Student: The target is the putative catalytic core domain protein of a bacterial MazG NTP pyrophosphohydrolase: MKACNKNIEKTLKLVGEMISLANSGDEDREDVGCGILYGILRDSAYRIKKIAEQEKNAHVSKGKWE
The starting design is an 87-residue minibinder: SEEELEYLKKKKRDLKEYEELIKKIEKKGGVPSEEEVILIKAIAFYLGIEVEGDLSDEEEAKKLLKKILKALKEEIKEVIEEIKELQ

Predicted starting complex, target first:
């Protein structure tokens, strides 16, 4: 697979890890500051996921996903 | 999708928690504590609102808190509408 496409897949994997961490951190939090931290982490991860998925889909539709 | 709906529901809960926190700080009045400033700055950063200085001035802090509350209310409204469109 081309390096540019591999990096998109790595980004999606990282996003999955960010979401998992945000959910665990939110569940286990003991103060308001941690709640804000993990809420922002979750929202940021979903925003990045959307962009990465859009870019992957563009590569697929142009026949560039190799 | 079901995943997007769950995300939006969590985002709405988070935004309402931020709103209640900021309302509590505003209602208390005065100069925010150091701990409160950290929380205010985190929420402002999330909303894309610039914070200048350390909020040591009571009137400046009050103006920022009102700006944050207005932005939070708009974000909550948008998230509620997005949830409705998925249901």
């Amino acid at each position: 697979m081309k390096a540019c496409n591999k990096n998109i897949e790595k980004t999606l994997k990282l996003v999955g890890e960010m979401i998992s961490l945000a959910n665990s951190g939110d569940e286990d939090r003991e103060d308001v500051g941690c709640g804000i931290l993990y809420g922002i982490l979750r929202d940021s991860a979903y925003r990045i996921k959307k962009i990465a998925e859009q870019e992957k889909n563009a590569h697929v539709s142009k026949g560039k996903w190799e | 999708s079901e995943e997007e709906l769950e995300y939006l529901k969590k985002k709405k809960r988070d935004l309402k928690e931020y709103e209640e926190l900021i309302k509590k700080i505003e209602k208390k009045g005065g100069v925010p504590s150091e701990e409160e400033v950290i929380l205010i700055k985190a929420i402002a950063f999330y909303l894309g609102i610039e914070v200048e200085g350390d909020l040591s001035d009571e009137e400046e802090a009050k103006k920022l808190l009102k700006k944050i509350l207005k932005a939070l209310k708009e974000e909550i409204k948008e998230v509620i509408e997005e949830i409705k469109e998925l249901q």
Where do they meet?

Tutor: The binder's first two helices lie against a mostly helical site. The target offers a hydrophobic patch (V32, I36, I40), aromatic Y46, and charged D26, R29, R42, D43 and K49. All structures and binding effects here are predicted, not measured in a laboratory. Each variant builds on the running best, and only improvements carry forward.

Student: What do the mutations E3L+K11A do?

Tutor: The modelled interface deteriorates sharply, with no reliable placement of the binder. In helix 1, E3 forms a salt bridge with target K49, and K11 with target D43. Neither uncharged replacement can do that.

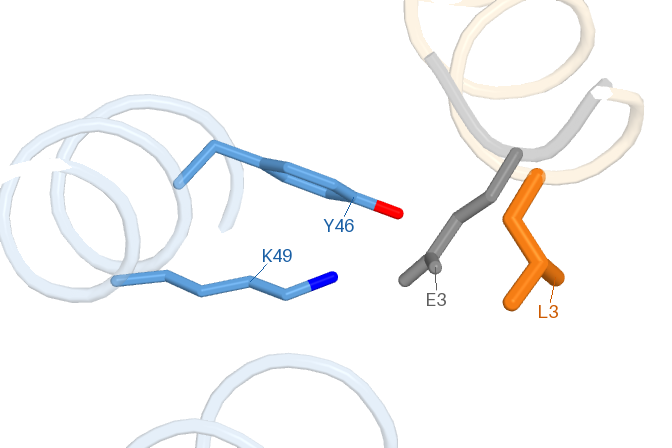
E3L beside target Y46 and K49, with the old side chain gray, the new one orange and target residues blue. Dashes in these pictures mark polar contacts in a single prediction; the discussion ignores those that don't recur across predictions.

Student: And D14L+E17I+L39P+Y46I?

Tutor: It deteriorates severely, leaving the pose uncertain. The mutations remove the acids pairing with target R42 and R29 and a tyrosine hydrogen-bonding to target D43. Proline may also distort helix 2 where it meets target I36.

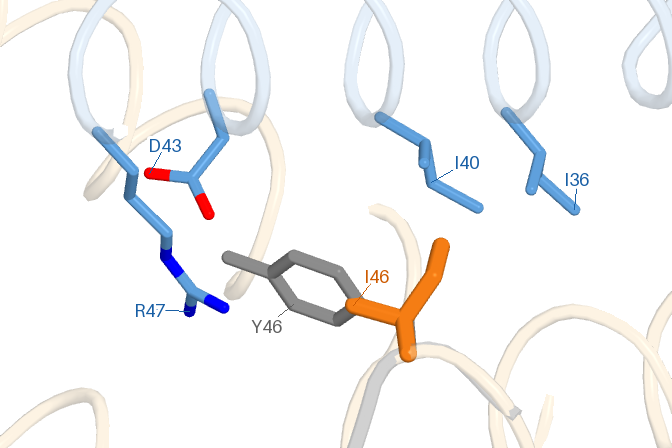
Y46I, laid onto the earlier pose, near target I40 and D43.

Student: What about Y7F+K10Q+Y18I+A42F?

Tutor: The modelled interface deteriorates greatly, and no dependable pose emerges. F7 lacks the hydroxyl that bonds to target D43, I18 removes a ring resting on target I36, and F42 adds bulk nearby. Any could contribute.

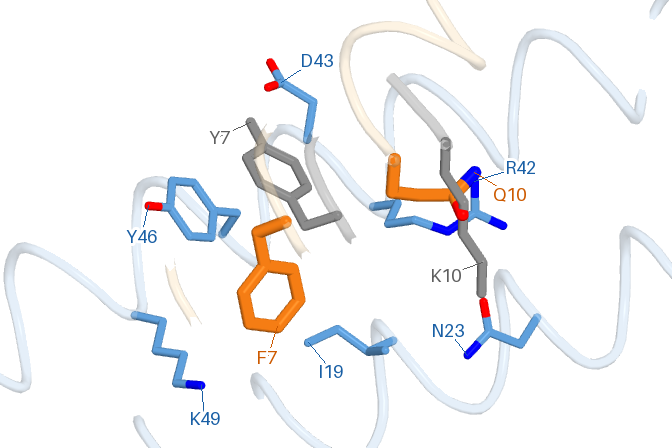
Y7F+K10Q near target N23, R42, D43 and Y46.

Student: How does L8K+E20K+L21V fare?

Tutor: The modelled interface improves, making this the running best. The contacts don't explain why: binder positions 8 and 20 have no lasting partner, and V21 only grazes target V32, where leucine packs against it.

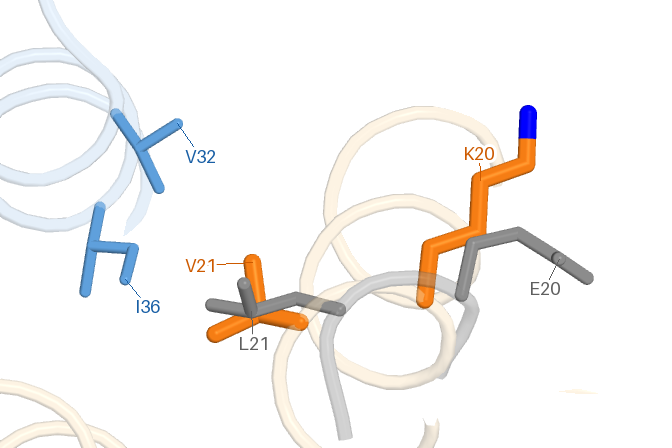
L21V+E20K with target V32 and I36.

Student: What happens with E3Y+Y7F?

Tutor: A steep deterioration follows, with the binder's position unresolved. Both new residues are aromatic, but the charge facing target K49 and the hydroxyl at position 7 facing target D43 are gone, suggesting that polar groups matter here.

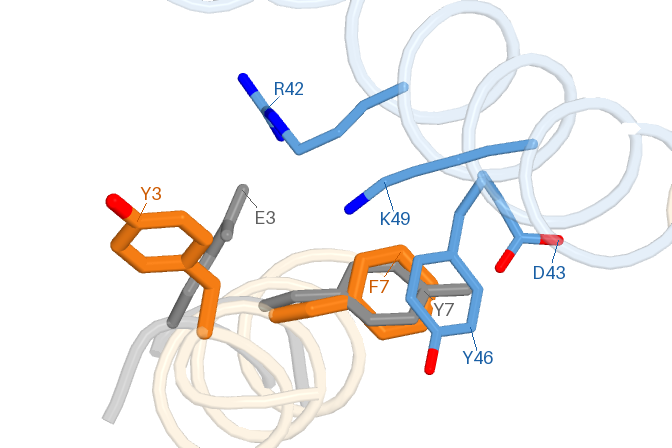
Y7F+E3Y near target D43, Y46 and K49.

Student: And E26L+A42S+F45I+I76K?

Tutor: The modelled interface deteriorates, although binder S42 now rests against target I36 and Y7 against target R42. The other mutated positions make no steady target contact, so the cost might lie in the binder's own fold.

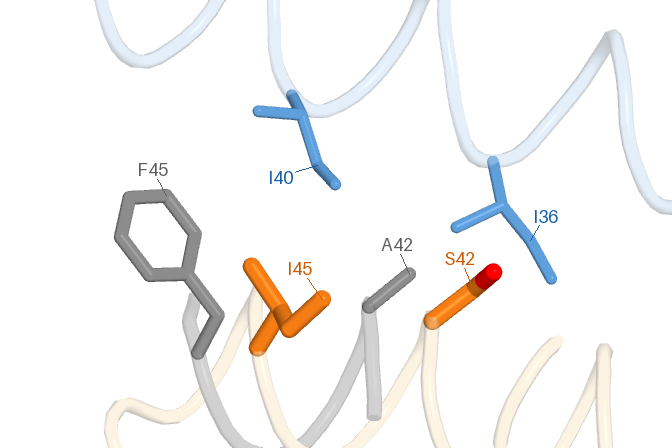
A42S+F45I beside target I36 and I40.

Student: What does V21I+E26L+A42R do?

Tutor: The modelled interface is essentially unchanged, so the running best stays. I21 packs against target V32, and the new arginine reaches target I36 and hydrogen-bonds to the G33 backbone. Losses at target D43 may offset this: binder K11 stops packing there, and binder Y46 loses its hydrogen bond.

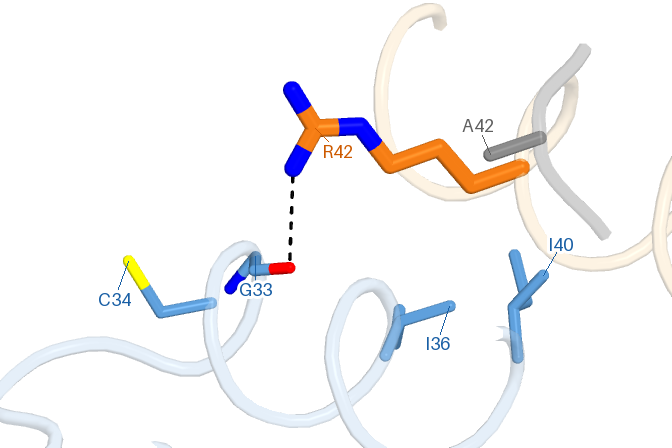
A42R near target G33, I36 and I40.

Student: How about Y7E+V21N+A42I?

Tutor: It deteriorates drastically, without a trustworthy pose. Y7E removes a ring lying against target Y46 and puts an acid near target D43, plausibly trading a hydrogen bond for repulsion, though the other mutations may contribute.

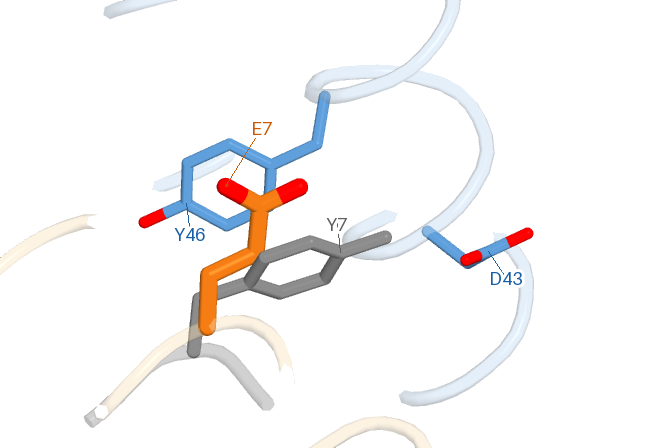
Y7E beside target D43 and Y46.

Student: And K10Q+A42N?

Tutor: This pair improves the modelled interface and joins the running best. Q10 gives up lysine's hydrogen bond to target N23 but still packs against target R42, now without a neighboring positive charge. Binder N42, like alanine, only brushes target I36 and I40. Relief of repulsion is a likely reason, though neither mutation is isolated.

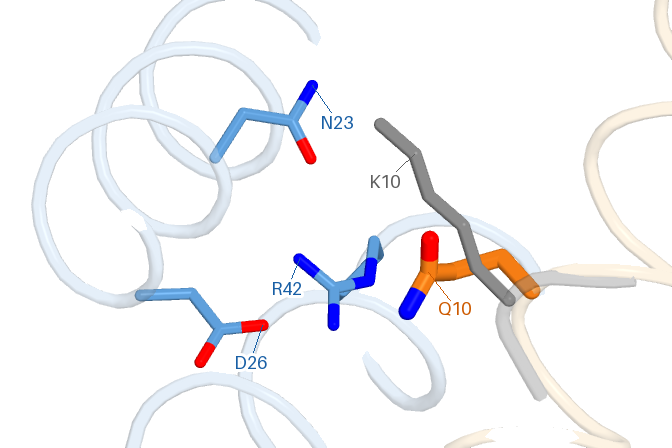
K10Q near target N23, D26 and R42.

Student: What comes of E4Y+I38K+G53A+E75K?

Tutor: The modelled interface improves, and all four carry forward. Only Y4 reaches the target, lightly touching its Y46. Binder E3 gains a hydrogen bond to that same tyrosine, and K11 packs against target D43, clear of target R47's like charge. Helix 1 may simply sit better.

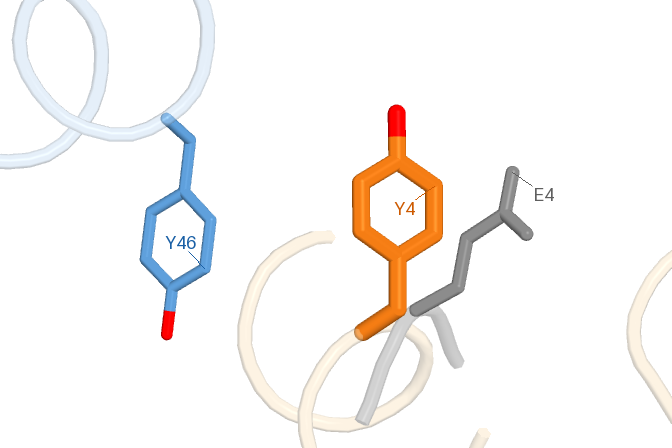
E4Y beside target Y46.

Student: And N42R+F45Y?

Tutor: Here it deteriorates sharply. The arginine bonds to target G33's backbone and meets I36, while the tyrosine reaches target I40. However, Q10 loses its packing on target R42, and L39 on target I36. The larger side chains may displace more useful contacts.

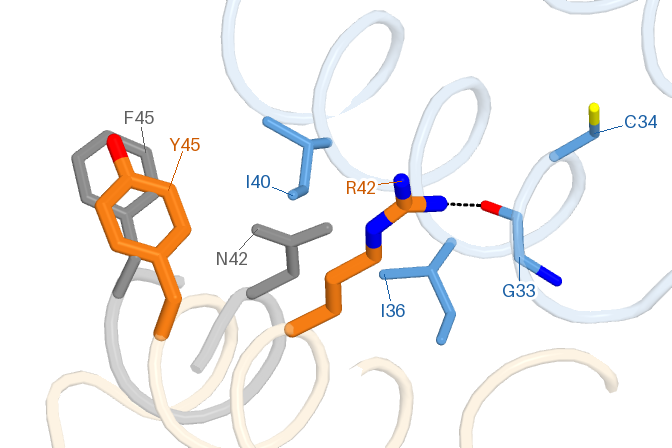
N42R+F45Y near target G33, I36 and I40.

Student: What about E17D+L39Y+N42F+Y46N?

Tutor: The modelled interface deteriorates greatly. D17 keeps its charge but loses the salt bridge to target R29, probably through shorter reach. Binder N46 still hydrogen-bonds to target D43 but no longer packs there. Both new rings contact target I36, evidently without compensating.

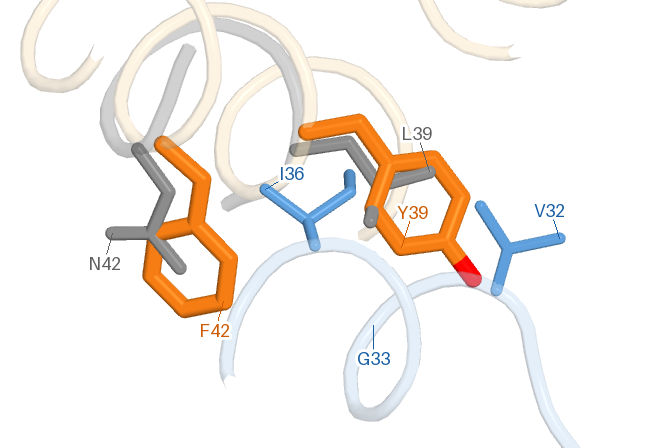
L39Y+N42F beside target V32, G33 and I36.

Student: How does E3L+K11E+D14L+Y18E do?

Tutor: The deterioration is severe, and the binder finds no convincing position. Target K49, D43 and R42 all lose their salt-bridge partners, and a charge replaces the ring against hydrophobic target I36.

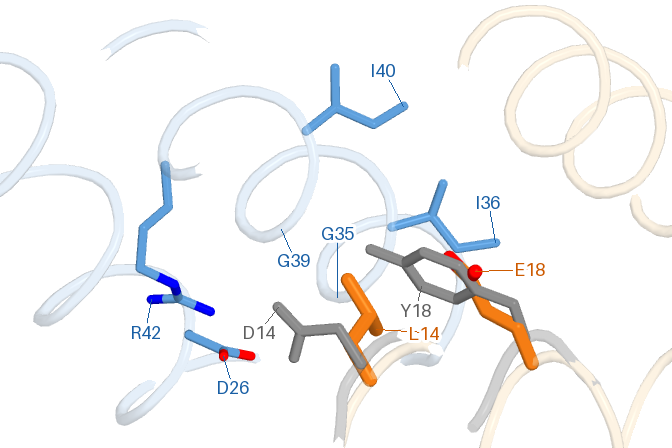
D14L+Y18E, laid onto the earlier pose, near target D26, I36 and R42.

Student: And K11R+D14R+E17K+L39R?

Tutor: The modelled interface deteriorates heavily, with no settled pose. Positive residues replace the acids facing target R42 and R29, probably repelling them, and arginine seems a poor substitute for leucine against target V32 and I36.

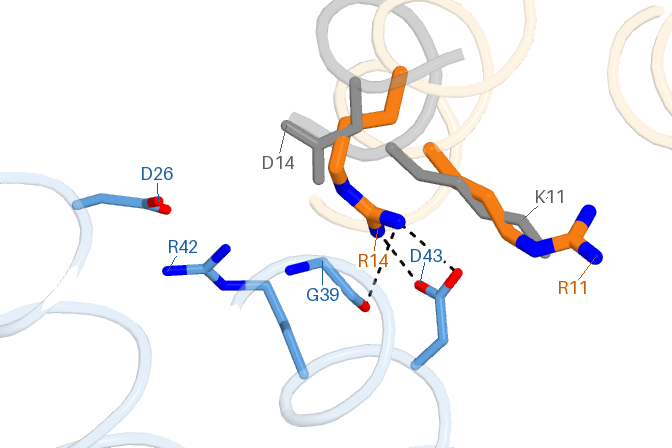
D14R+K11R near target D26, R42 and D43.

Student: What does E3L+Y4R+Y7F+I43V change?

Tutor: It brings a large deterioration. L3 loses glutamate's links to target K49 and Y46, while F7 still lies against target Y46 but cannot hydrogen-bond to D43. R4 and V43 keep their predecessors' contacts, which points toward the lost polar interactions.

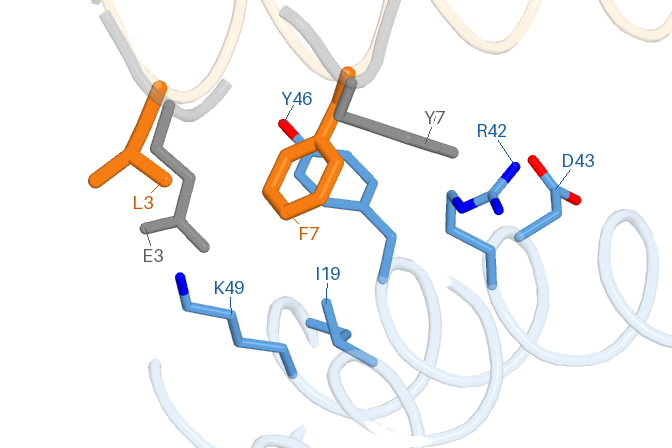
Y7F+E3L beside target D43, Y46 and K49.

Student: And N42K+Y46L?

Tutor: The modelled interface deteriorates. Leucine keeps the contact with target I40 but loses tyrosine's packing and hydrogen bond at target D43. The lysine settles against target I36 as binder L39 leaves it, so either mutation could be responsible.

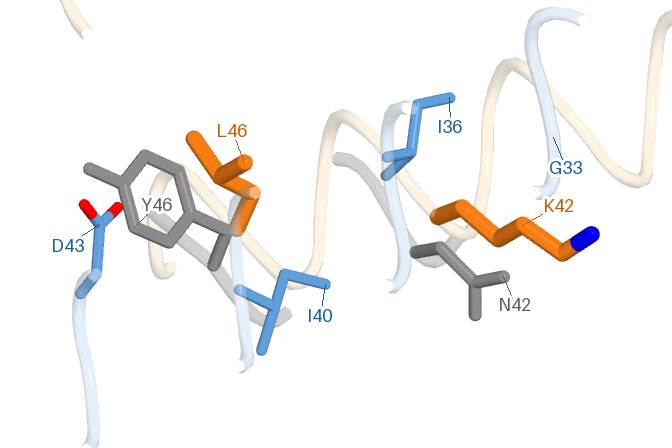
Y46L+N42K near target I36, I40 and D43.

Student: What about L39G+N42E?

Tutor: It deteriorates steeply. Glycine has no side chain to cover target V32 and I36, and the glutamate only skims target G33 and I36. Binder I43 also comes away from I36, suggesting a loosened hydrophobic patch.

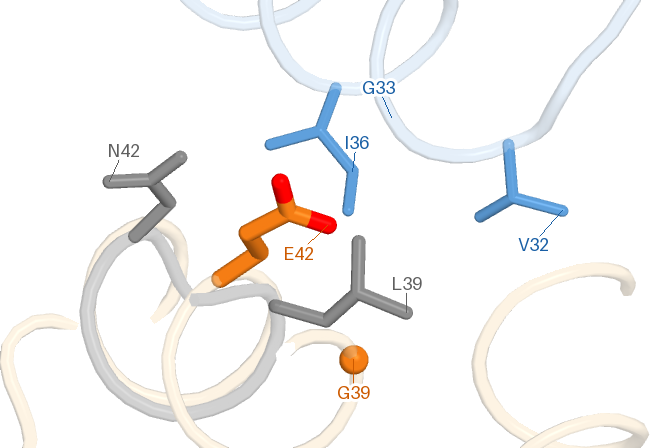
L39G+N42E beside target V32, G33 and I36.

Student: And E3D+L39P?

Tutor: The modelled interface deteriorates severely. The shorter D3 loses the salt bridge to target K49 and the hydrogen bond to target Y46. Proline leaves target V32, hardly reaches I36 and may bend helix 2.

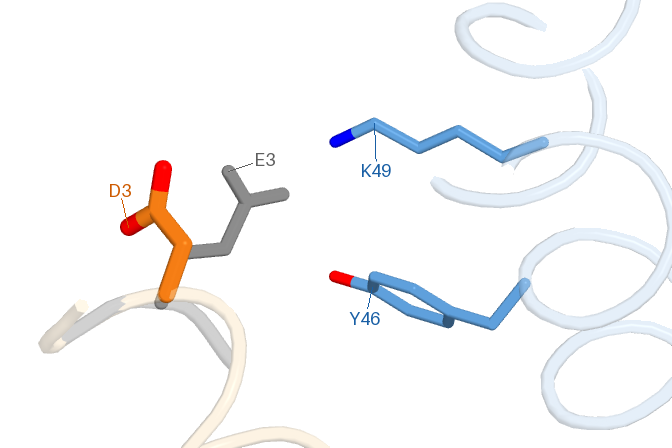
E3D near target Y46 and K49.

Student: Which design is best overall?

Tutor: The one carrying E4Y+L8K+K10Q+E20K+L21V+I38K+A42N+G53A+E75K, whose modelled interface is confidently predicted and greatly improved over the start: SEEYLEYKKQKKRDLKEYEKVIKKIEKKGGVPSEEEVKLIKNIAFYLGIEVEADLSDEEEAKKLLKKILKALKEKIKEVIEEIKELQ

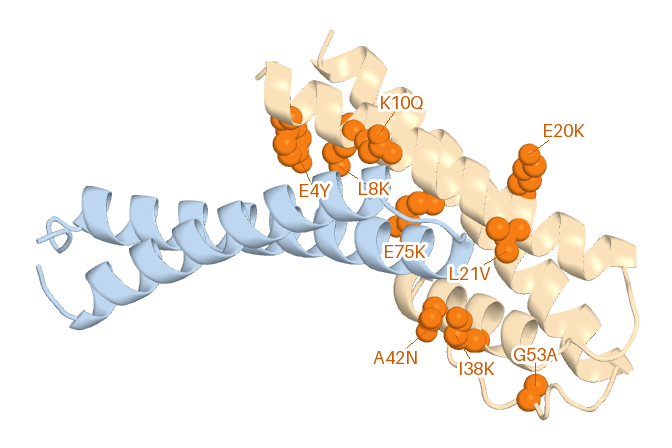
The final complex, with the target pale blue, the binder pale orange and side chains that differ from the start as orange spheres.

Student: So what does this target want from a binder?

Tutor: Along helix 1, the predictions favor complementary charges: binder E3 for target K49, K11 for target D43, D14 for target R42 and E17 for target R29, with neutral Q10 alongside target R42. They favor tyrosines at binder positions 7 and 46, both hydrogen-bonding to target D43 while their rings cover target Y46 and I40 respectively. Binder Y18, L39 and I43 supply hydrophobic packing around target I36.

They disfavor removing or reversing those charges, shortening the glutamates, dropping those hydroxyls, and putting glycine or proline at position 39. Large side chains at binder position 42 bring no predicted gain. Because the mutations come in groups, each of these preferences remains an inference.